Biochemist: An arginine on a helix, with acidic side chains nearby, stands out in this site on a bacterial HPr domain-containing protein. The binder is an antibody Fv.

The target sequence is: MTSKEFVIINPTGFHTRPIRALVDTATDDYPDCEVKIIKGDRSINGKSLIHMLTLGVKYQDKITVEVTGAREVEALDRLGAYLEAIYKE

The starting Fv is: VH: QVQLVQSGAEVKKPGSSVKVSCKASGGDFDDLYISWVRQAPGQGLEYLGWIEQLPPFKKYNEKFKGRVTITADKSTSTAYMELSSLRSEDTAVYYCARSNPYGPGGRGLEYWGQGTMVTVSS VL: DVVMTQSPLSLPVTLGQPASISCRSSQSLQKSDGNIFLYWFQQRPGQSPRRLIYKGSNRDSGVPDRFSGSGSGTDFTLKISRVEAEDVGVYYCMQTFGNPNTFGQGTKLEIK

Predicted structure:
């Protein structure tokens, strides 16, 4: 198991399009990994589009990504990059 | 108006390298996966790898790991594929193809470039 | 790697007759949400490949309605209801379920 905390720097938060991208990547490219997204005391499945959309990730939120599996280090790095990227809108 | 325009044909000696360019127009380059596929004369299609732009990520077919380098330049909306240590069996047409993985077609190589013939001969 | 097997590899067809091309994968290309990660491409002589069908059965814009895709799991079919002269070329299936993406061997369609 590996994890990392990210502070959301996008002023518009983490919105629908990058959420879908993260969920699809976790689901399609890392079927061998379990992915948890943690915000405060909430822990959700990072492969669930519904849970990710309802989490409400906003500017300056602290989000922990926790990955367990054969490729957990690669998956954490790649999924974390979606949280760190600066989106135009 | 979606276009992928590739660099021209090349003739190379064994042991050298080739770098093929693929300029994308239409849509937002940040949204695109650019994939590379080759086709030896009279043969089928062989996937080499892809690059995504935002966030940056790339993955190679393990068969070509160590010889293929895929890069992109966002400022010119251009992707590149470099193949090193060329051999006669690398003679092929090299295609770039694009997809928007978050659109309805997913990663399914929606538009293709015109192809670049690379001939490796001594 | 996911192995994609096409049959037939050569398909001579009389103009106006139907044609059918089979593609089989070494593992299921269907996710639990019903999404199918299979695609069909046409390559006319001397041209780049062109996508015909995405996600198993969806026809791309500008593709004639005589082309249809069907199937699920590991077995997929591309059908041409009435072959025309412009349909000559090589047809490929491709999967995006596994990494790397892989293609079938191709099916060469020719007019008798």
């Amino acid at each position: 198991m590996t994890s990392k905390e990210f502070v959301i720097i996008n002023p518009t938060g983490f919105h629908t399009r990058p959420i879908r991208a993260l969920v699809d990547t976790a689901t399609d490219d890392y079927p061998d990994c379990e992915v948890k997204i943690i915000k405060g005391d909430r822990s959700i499945n990072g492969k669930s589009l519904i849970h990710m959309l309802t989490l409400g990730v906003k500017y300056q939120d602290k989000i922990t990504v926790e990955v367990t599996g054969a490729r957990e280090v690669e998956a954490l790095d790649r999924l974390g990059a979606y949280l760190e990227a600066i989106y135009k809108e | 108006q979606v276009q992928l325009v590739q660099s021209g044909a090349e003739v190379k000696k064994p042991g050298s390298s080739v770098k093929v360019s693929c300029k994308a127009s239409g849509g937002d380059f940040d949204d695109l996966y650019i994939s590379w596929v080759r086709q030896a004369p009279g043969q089928g299609l062989e996937y080499l790898g892809w690059i995504e732009q935002l966030p940056p990520f790339k993955k190679y077919n393990e068969k070509f790991k160590g010889r293929v380098t895929i890069t992109a330049d966002k400022s010119t909306s251009t992707a590149y594929m470099e193949l090193s240590s060329l051999r006669s069996e690398d003679t092929a047409v090299y295609y770039c193809a694009r997809s928007n993985p978050y659109g309805p077609g997913g990663r399914g190589l929606e538009y293709w470039g015109q192809g670049t013939m690379v001939t490796v001969s001594s | 790697d996911v192995v994609m097997t096409q049959s037939p590899l050569s398909l001579p067809v009389t103009l106006g007759q139907p044609a059918s091309i089979s593609c089989r994968s070494s593992q299921s290309l269907q996710k639990s949400d019903g999404n199918i990660f299979l695609y069909w491409f046409q390559q006319r002589p001397g041209q780049s490949p062109r996508r015909l069908i995405y996600k198993g059965s969806n026809r791309d814009s500008g593709v004639p309605d005589r082309f249809s895709g069907s199937g699920s799991g590991t077995d997929f079919t591309l059908k041409i209801s009435r072959v025309e002269a412009e349909d000559v070329g090589v047809y490929y299936c491709m999967q995006t379920f596994g990494n790397p993406n892989t293609f079938g061997q191709g099916t060469k369609l020719e007019i008798k």

How should I read the comparisons?

Structural biologist: All structures and binding outcomes here are computed, not measured. Numbering runs sequentially along each chain rather than by an antibody scheme. HC and LC mark the binder's heavy and light chains, and unprefixed residues, like that arginine, Arg78, are the target's. Each mutant is compared with the parent sequence, the best design so far.

Biochemist: What does HC D30Y do?

Structural biologist: HC Asp30 forms a salt bridge with target Lys88. The swap is predicted to weaken binding. The mutant cannot be placed reliably on the target, so the lost charge pair is only a tentative explanation.

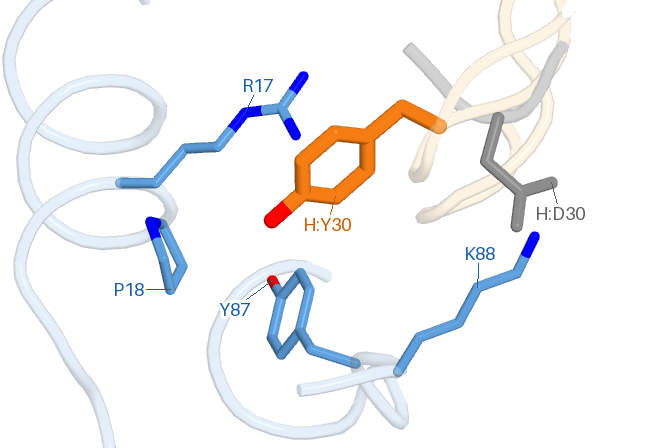
HC D30Y overlaid on the parent's pose near target Tyr87 and Lys88, with the old side chain gray, the new one orange and target residues blue. Each close-up shows one of several predicted models, with close polar atoms joined by dashes; the discussion ignores those that don't recur across predictions.

Biochemist: And LC K31M?

Structural biologist: LC Lys31, in CDR-L1, pairs with Asp28 and hydrogen-bonds to the Thr27 backbone. The predicted effect is positive, and this becomes the parent sequence. Methionine rests against Pro31, suggesting that a nonpolar side chain suits this spot. Elsewhere, HC Trp50 gains contact with Arg78, HC Phe57 with Glu74 and HC Tyr102 with Arg20.

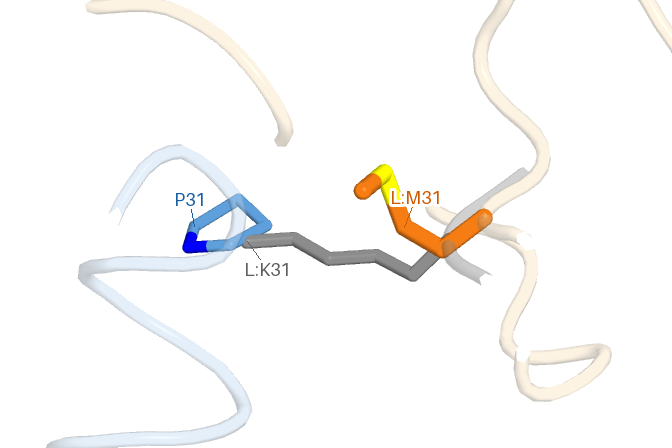
LC K31M beside target Pro31, with the old binder overlaid on the new pose.

Biochemist: What about HC P101V/LC N101Y?

Structural biologist: HC Pro101, in CDR-H3, grazes Asp24, while LC Asn101, in CDR-L3, has no stable contact. Together the swaps are predicted to strengthen binding greatly, and both are kept. The new side chains only skim the target, but HC Tyr102 now packs against Asp24 and the HC Gly103 backbone hydrogen-bonds to it. Perhaps CDR-H3 settles better, though neither swap can be credited alone.

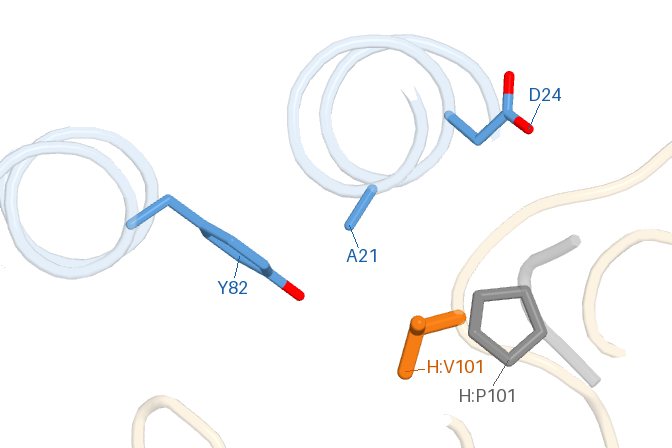
HC P101V with target Ala21, Asp24 and Tyr82.

Biochemist: How does HC Y33W fare?

Structural biologist: HC Tyr33, in CDR-H1, hydrogen-bonds to Asp29 and Arg78. The predicted effect is strongly negative. Tryptophan merely brushes Arg78, and CDR-H3 loses those Asp24 contacts. The larger ring probably cannot put a polar group where the hydroxyl sits.

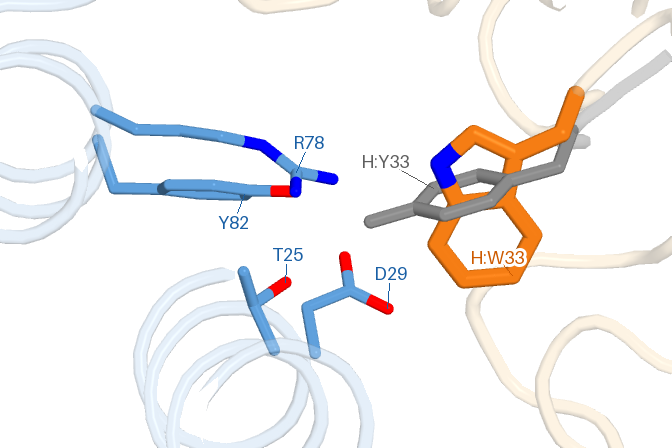
HC Y33W with target Asp29 and Arg78.

Biochemist: What happens with HC L54Y/G103N?

Structural biologist: HC Leu54, in CDR-H2, lies against Tyr87, and HC Gly103 makes its backbone bond to Asp24. This mutant is predicted to weaken binding. The tyrosine adds contacts with Ala85 and Ile86, but the asparagine has no lasting partner and HC Tyr102 leaves Asp24. Losing Asp24 may outweigh the added packing, although the swaps are not separated.

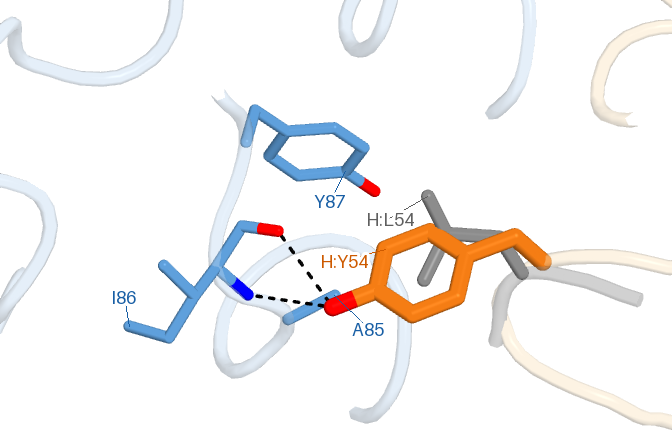
HC L54Y with target Ala85, Ile86 and Tyr87.

Biochemist: And HC P55L/F57W, in CDR-H2?

Structural biologist: HC Pro55 sits on Ala81 and Tyr82, and HC Phe57 on Glu74 and Arg78. Here the predicted effect is negative. Leucine keeps proline's partners, tryptophan keeps only Arg78, and HC Glu52 loses its bonds to Arg78 and Tyr82. The combined bulk may displace that glutamate.

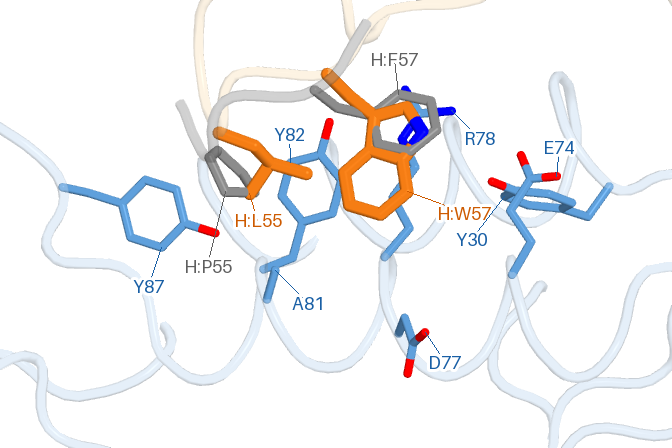
HC P55L/F57W with target Glu74, Arg78, Ala81 and Tyr82.

Biochemist: What does HC P55V give?

Structural biologist: Replacing the proline over Ala81 and Tyr82 leaves predicted binding about the same, so the parent sequence stays. Valine covers the same residues, presumably because it is similarly compact and nonpolar.

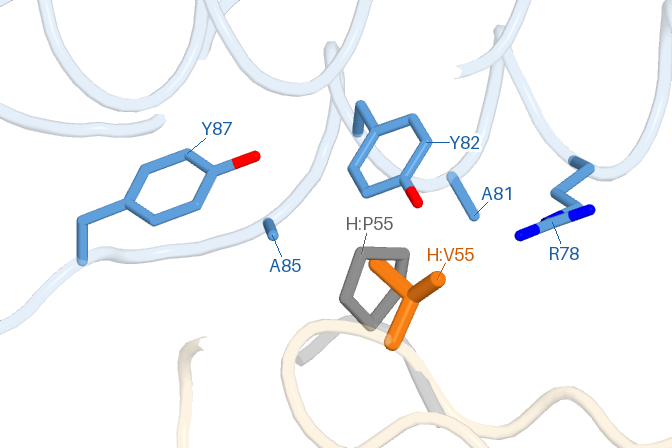
HC P55V with target Ala81 and Tyr82.

Biochemist: And HC P55F?

Structural biologist: At that same contact with Ala81 and Tyr82, this swap is predicted to weaken binding sharply. Phenylalanine also reaches Ala85, but HC Leu54 loses Tyr87 and HC Arg107 its hydrogen bond to Thr25. A large ring here seems to disturb the wider interface.

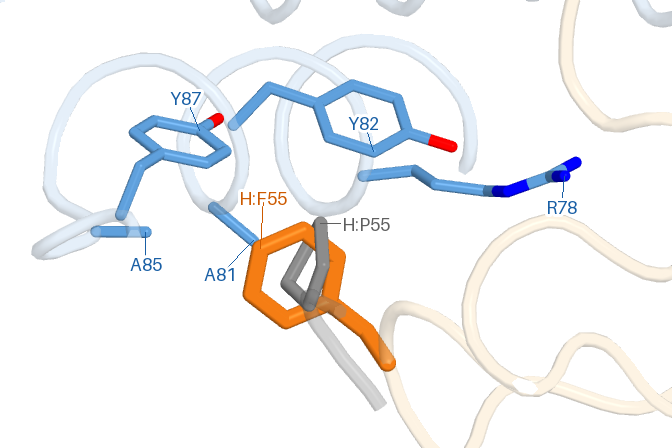
HC P55F with target Ala81, Tyr82 and Ala85.

Biochemist: How about HC F57Y?

Structural biologist: HC Phe57 leans on Glu74 and Arg78. The predicted effect is neutral. Tyrosine stays against Arg78 and hydrogen-bonds to Glu74, a bond that may do little more than replace one to water.

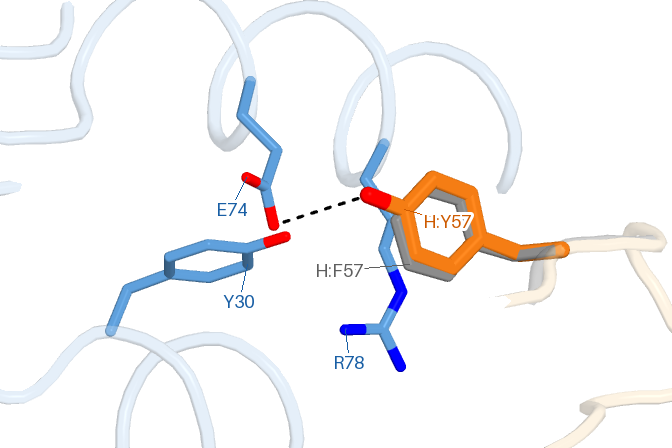
HC F57Y with target Glu74 and Arg78.

Biochemist: What comes of LC M31V?

Structural biologist: LC Met31 contacts target Pro31. Predicted binding hardly moves, and methionine stays. Valine meets the same proline, so nonpolar character apparently matters more than length.

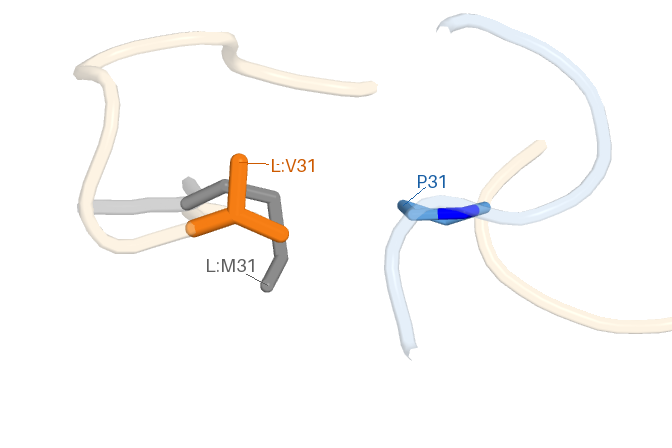
LC M31V beside target Pro31.

Biochemist: And HC E52R/LC T96S?

Structural biologist: HC Glu52 forms a salt bridge with Arg78 and a hydrogen bond with Tyr82, while LC Thr96 grazes Asp28. The pair is predicted to weaken binding. Serine still grazes Asp28, but arginine puts a positive charge beside Arg78, and CDR-H3 loses its hold on Asp24. The charge reversal is a plausible cause, though it is not isolated.

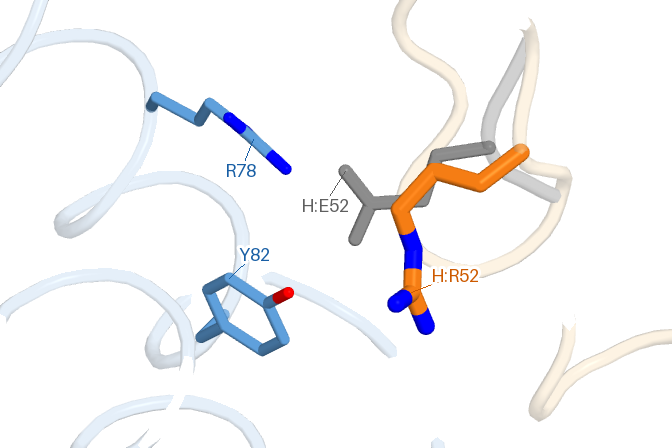
HC E52R with target Arg78 and Tyr82.

Biochemist: What about HC Y33R?

Structural biologist: The parent's tyrosine hydrogen-bonds to Asp29 and Arg78. This swap is predicted to strengthen binding and joins the parent sequence. HC Arg33 forms a salt bridge with Asp29, which probably outweighs its closeness to the positive Arg78. Taken with tyrosine and tryptophan, that suggests the position rewards a polar partner for Asp29.

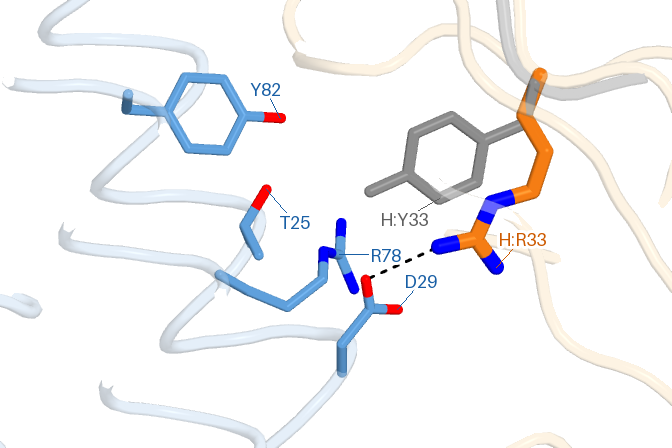
HC Y33R with target Asp29 and Arg78.

Biochemist: What does LC Y101F do?

Structural biologist: LC Tyr101 lightly touches Asp29. Predicted binding is essentially unchanged. Phenylalanine makes no persistent contact, so the hydroxyl appears dispensable.

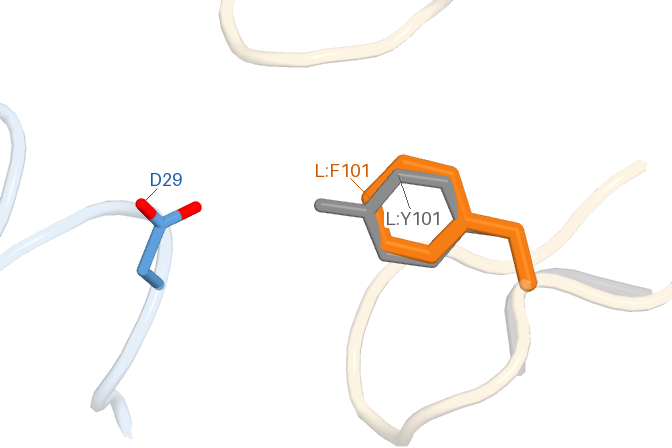
LC Y101F near target Asp29.

Biochemist: And LC N99S?

Structural biologist: LC Asn99, in CDR-L3, just reaches Arg71. Again the predicted effect is neutral. Serine has no regular partner, and the original contact is probably too marginal to matter.

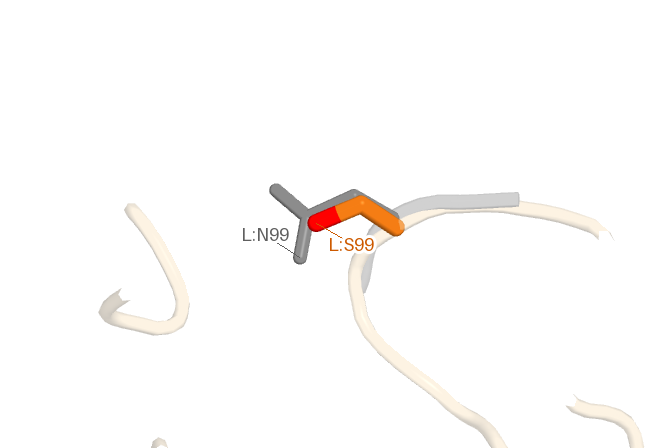
LC N99S, with no target residue near enough to draw.

Biochemist: How does HC D31Y/Y102A compare?

Structural biologist: HC Asp31 pairs with Arg17, and HC Tyr102 lies across Arg20, Ala21 and Asp24. The mutant is predicted to bind about as well as the parent sequence and is not kept. HC Tyr31 covers Arg17, Pro18 and Ala21, while alanine retains Arg20 and Ala21. New packing may offset the losses, or both swaps may matter little.

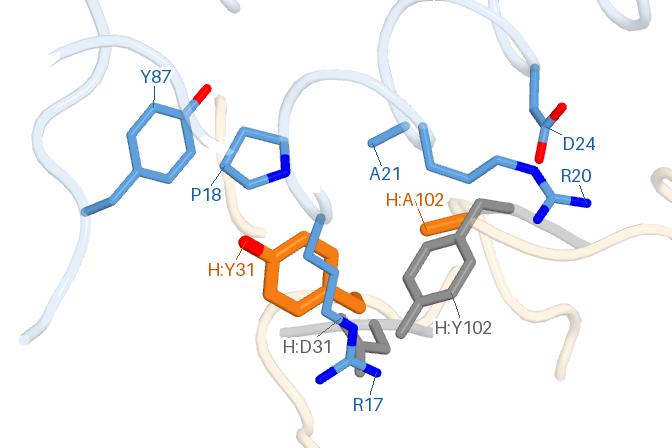
HC D31Y/Y102A with target Arg17, Pro18, Arg20, Ala21 and Asp24.

Biochemist: And HC Y102W/R107E?

Structural biologist: HC Tyr102 has those same partners. HC Arg107 hydrogen-bonds to Thr25, rests on Asp28 and forms a salt bridge with Asp29. The predicted effect is large and negative. Tryptophan preserves tyrosine's contacts, whereas glutamate, despite bonding to the Asp29 backbone, brings a negative charge to that acidic patch. Repulsion is the likely reason, but tryptophan may contribute.

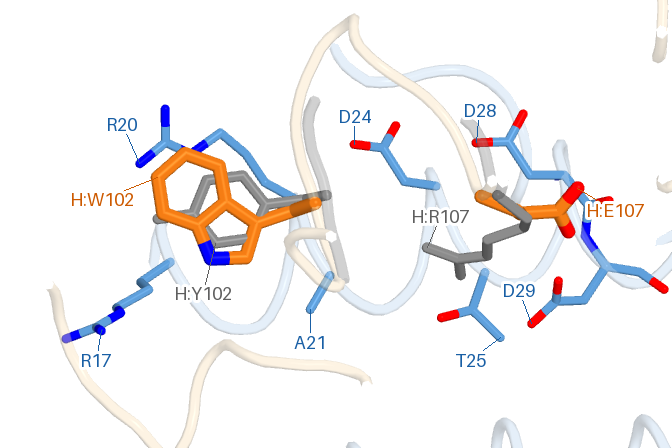
HC Y102W/R107E with target Arg20, Asp24, Thr25, Asp28 and Asp29.

Biochemist: What does HC F57Y do in the current parent sequence?

Structural biologist: HC Phe57 now lies against Arg78 and Ala81. No real change in binding is predicted. Tyrosine retains Arg78, which either ring seems to cover adequately.

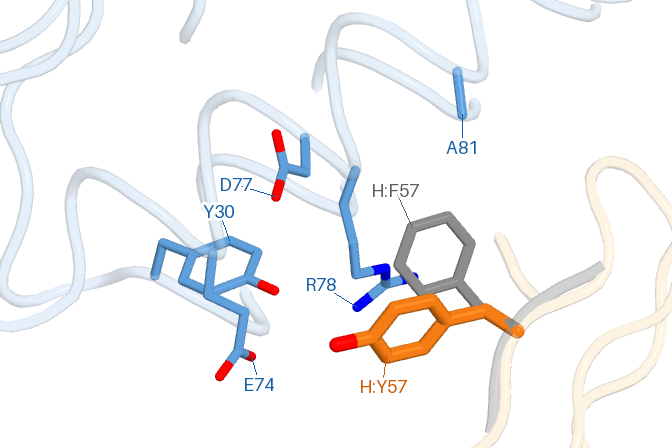
HC F57Y with target Arg78 and Ala81.

Biochemist: And LC F97M?

Structural biologist: LC Phe97, in CDR-L3, packs against Pro31, and its backbone hydrogen-bonds to Arg71. Predicted binding stays level. Methionine keeps Pro31 without the hydrogen bond, suggesting that nonpolar cover is enough.

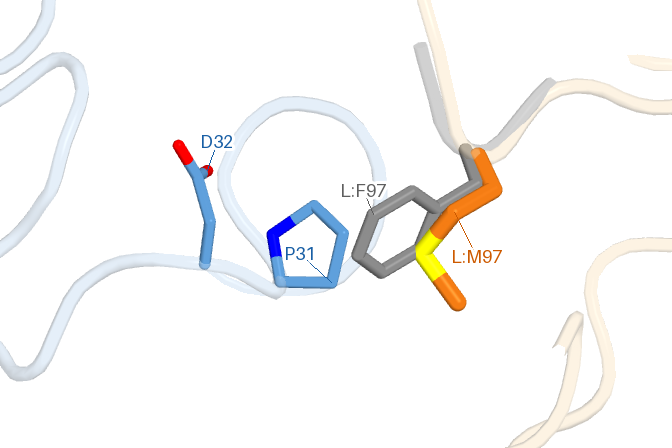
LC F97M with target Pro31 and Asp32.

Biochemist: Which design comes out best overall?

Structural biologist: The one carrying HC Y33R/P101V and LC K31M/N101Y. It is predicted to bind far more strongly than the start, and its interface is modelled with confidence.

Its sequence is: VH: QVQLVQSGAEVKKPGSSVKVSCKASGGDFDDLRISWVRQAPGQGLEYLGWIEQLPPFKKYNEKFKGRVTITADKSTSTAYMELSSLRSEDTAVYYCARSNVYGPGGRGLEYWGQGTMVTVSS VL: DVVMTQSPLSLPVTLGQPASISCRSSQSLQMSDGNIFLYWFQQRPGQSPRRLIYKGSNRDSGVPDRFSGSGSGTDFTLKISRVEAEDVGVYYCMQTFGNPYTFGQGTKLEIK

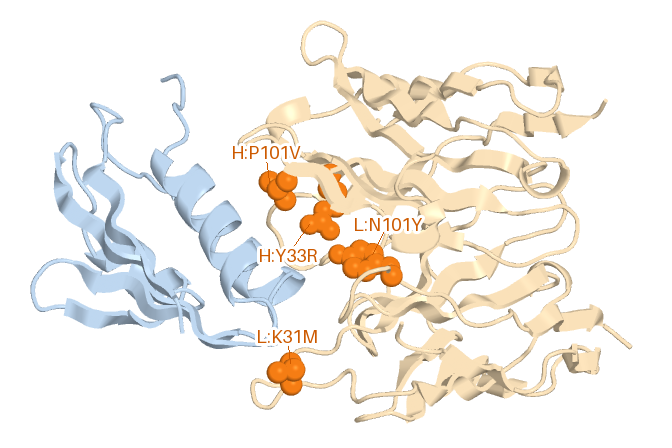
The whole final complex, with the target pale blue, the binder pale orange and side chains that differ from the start as orange spheres.

Biochemist: So what does this target want from a binder?

Structural biologist: The predictions favor matched charges: arginines at HC 33 and HC 107 facing Asp29, and glutamate at HC 52 facing Arg78, with HC Trp50 and a phenylalanine or tyrosine at HC 57 packed against that arginine. They favor nonpolar side chains at LC 31 and LC 97 around target Pro31, and a compact proline or valine at HC 55 over Ala81 and Tyr82. They also favor a CDR-H3 that offers the HC Gly103 backbone to Asp24, since every mutant losing that bond fares worse.

They argue against large rings at HC 55, tryptophan at HC 33 and, with the pose uncertain, tyrosine at HC 30. On the evidence of paired swaps, charge reversals at HC 52 and HC 107 are also best avoided.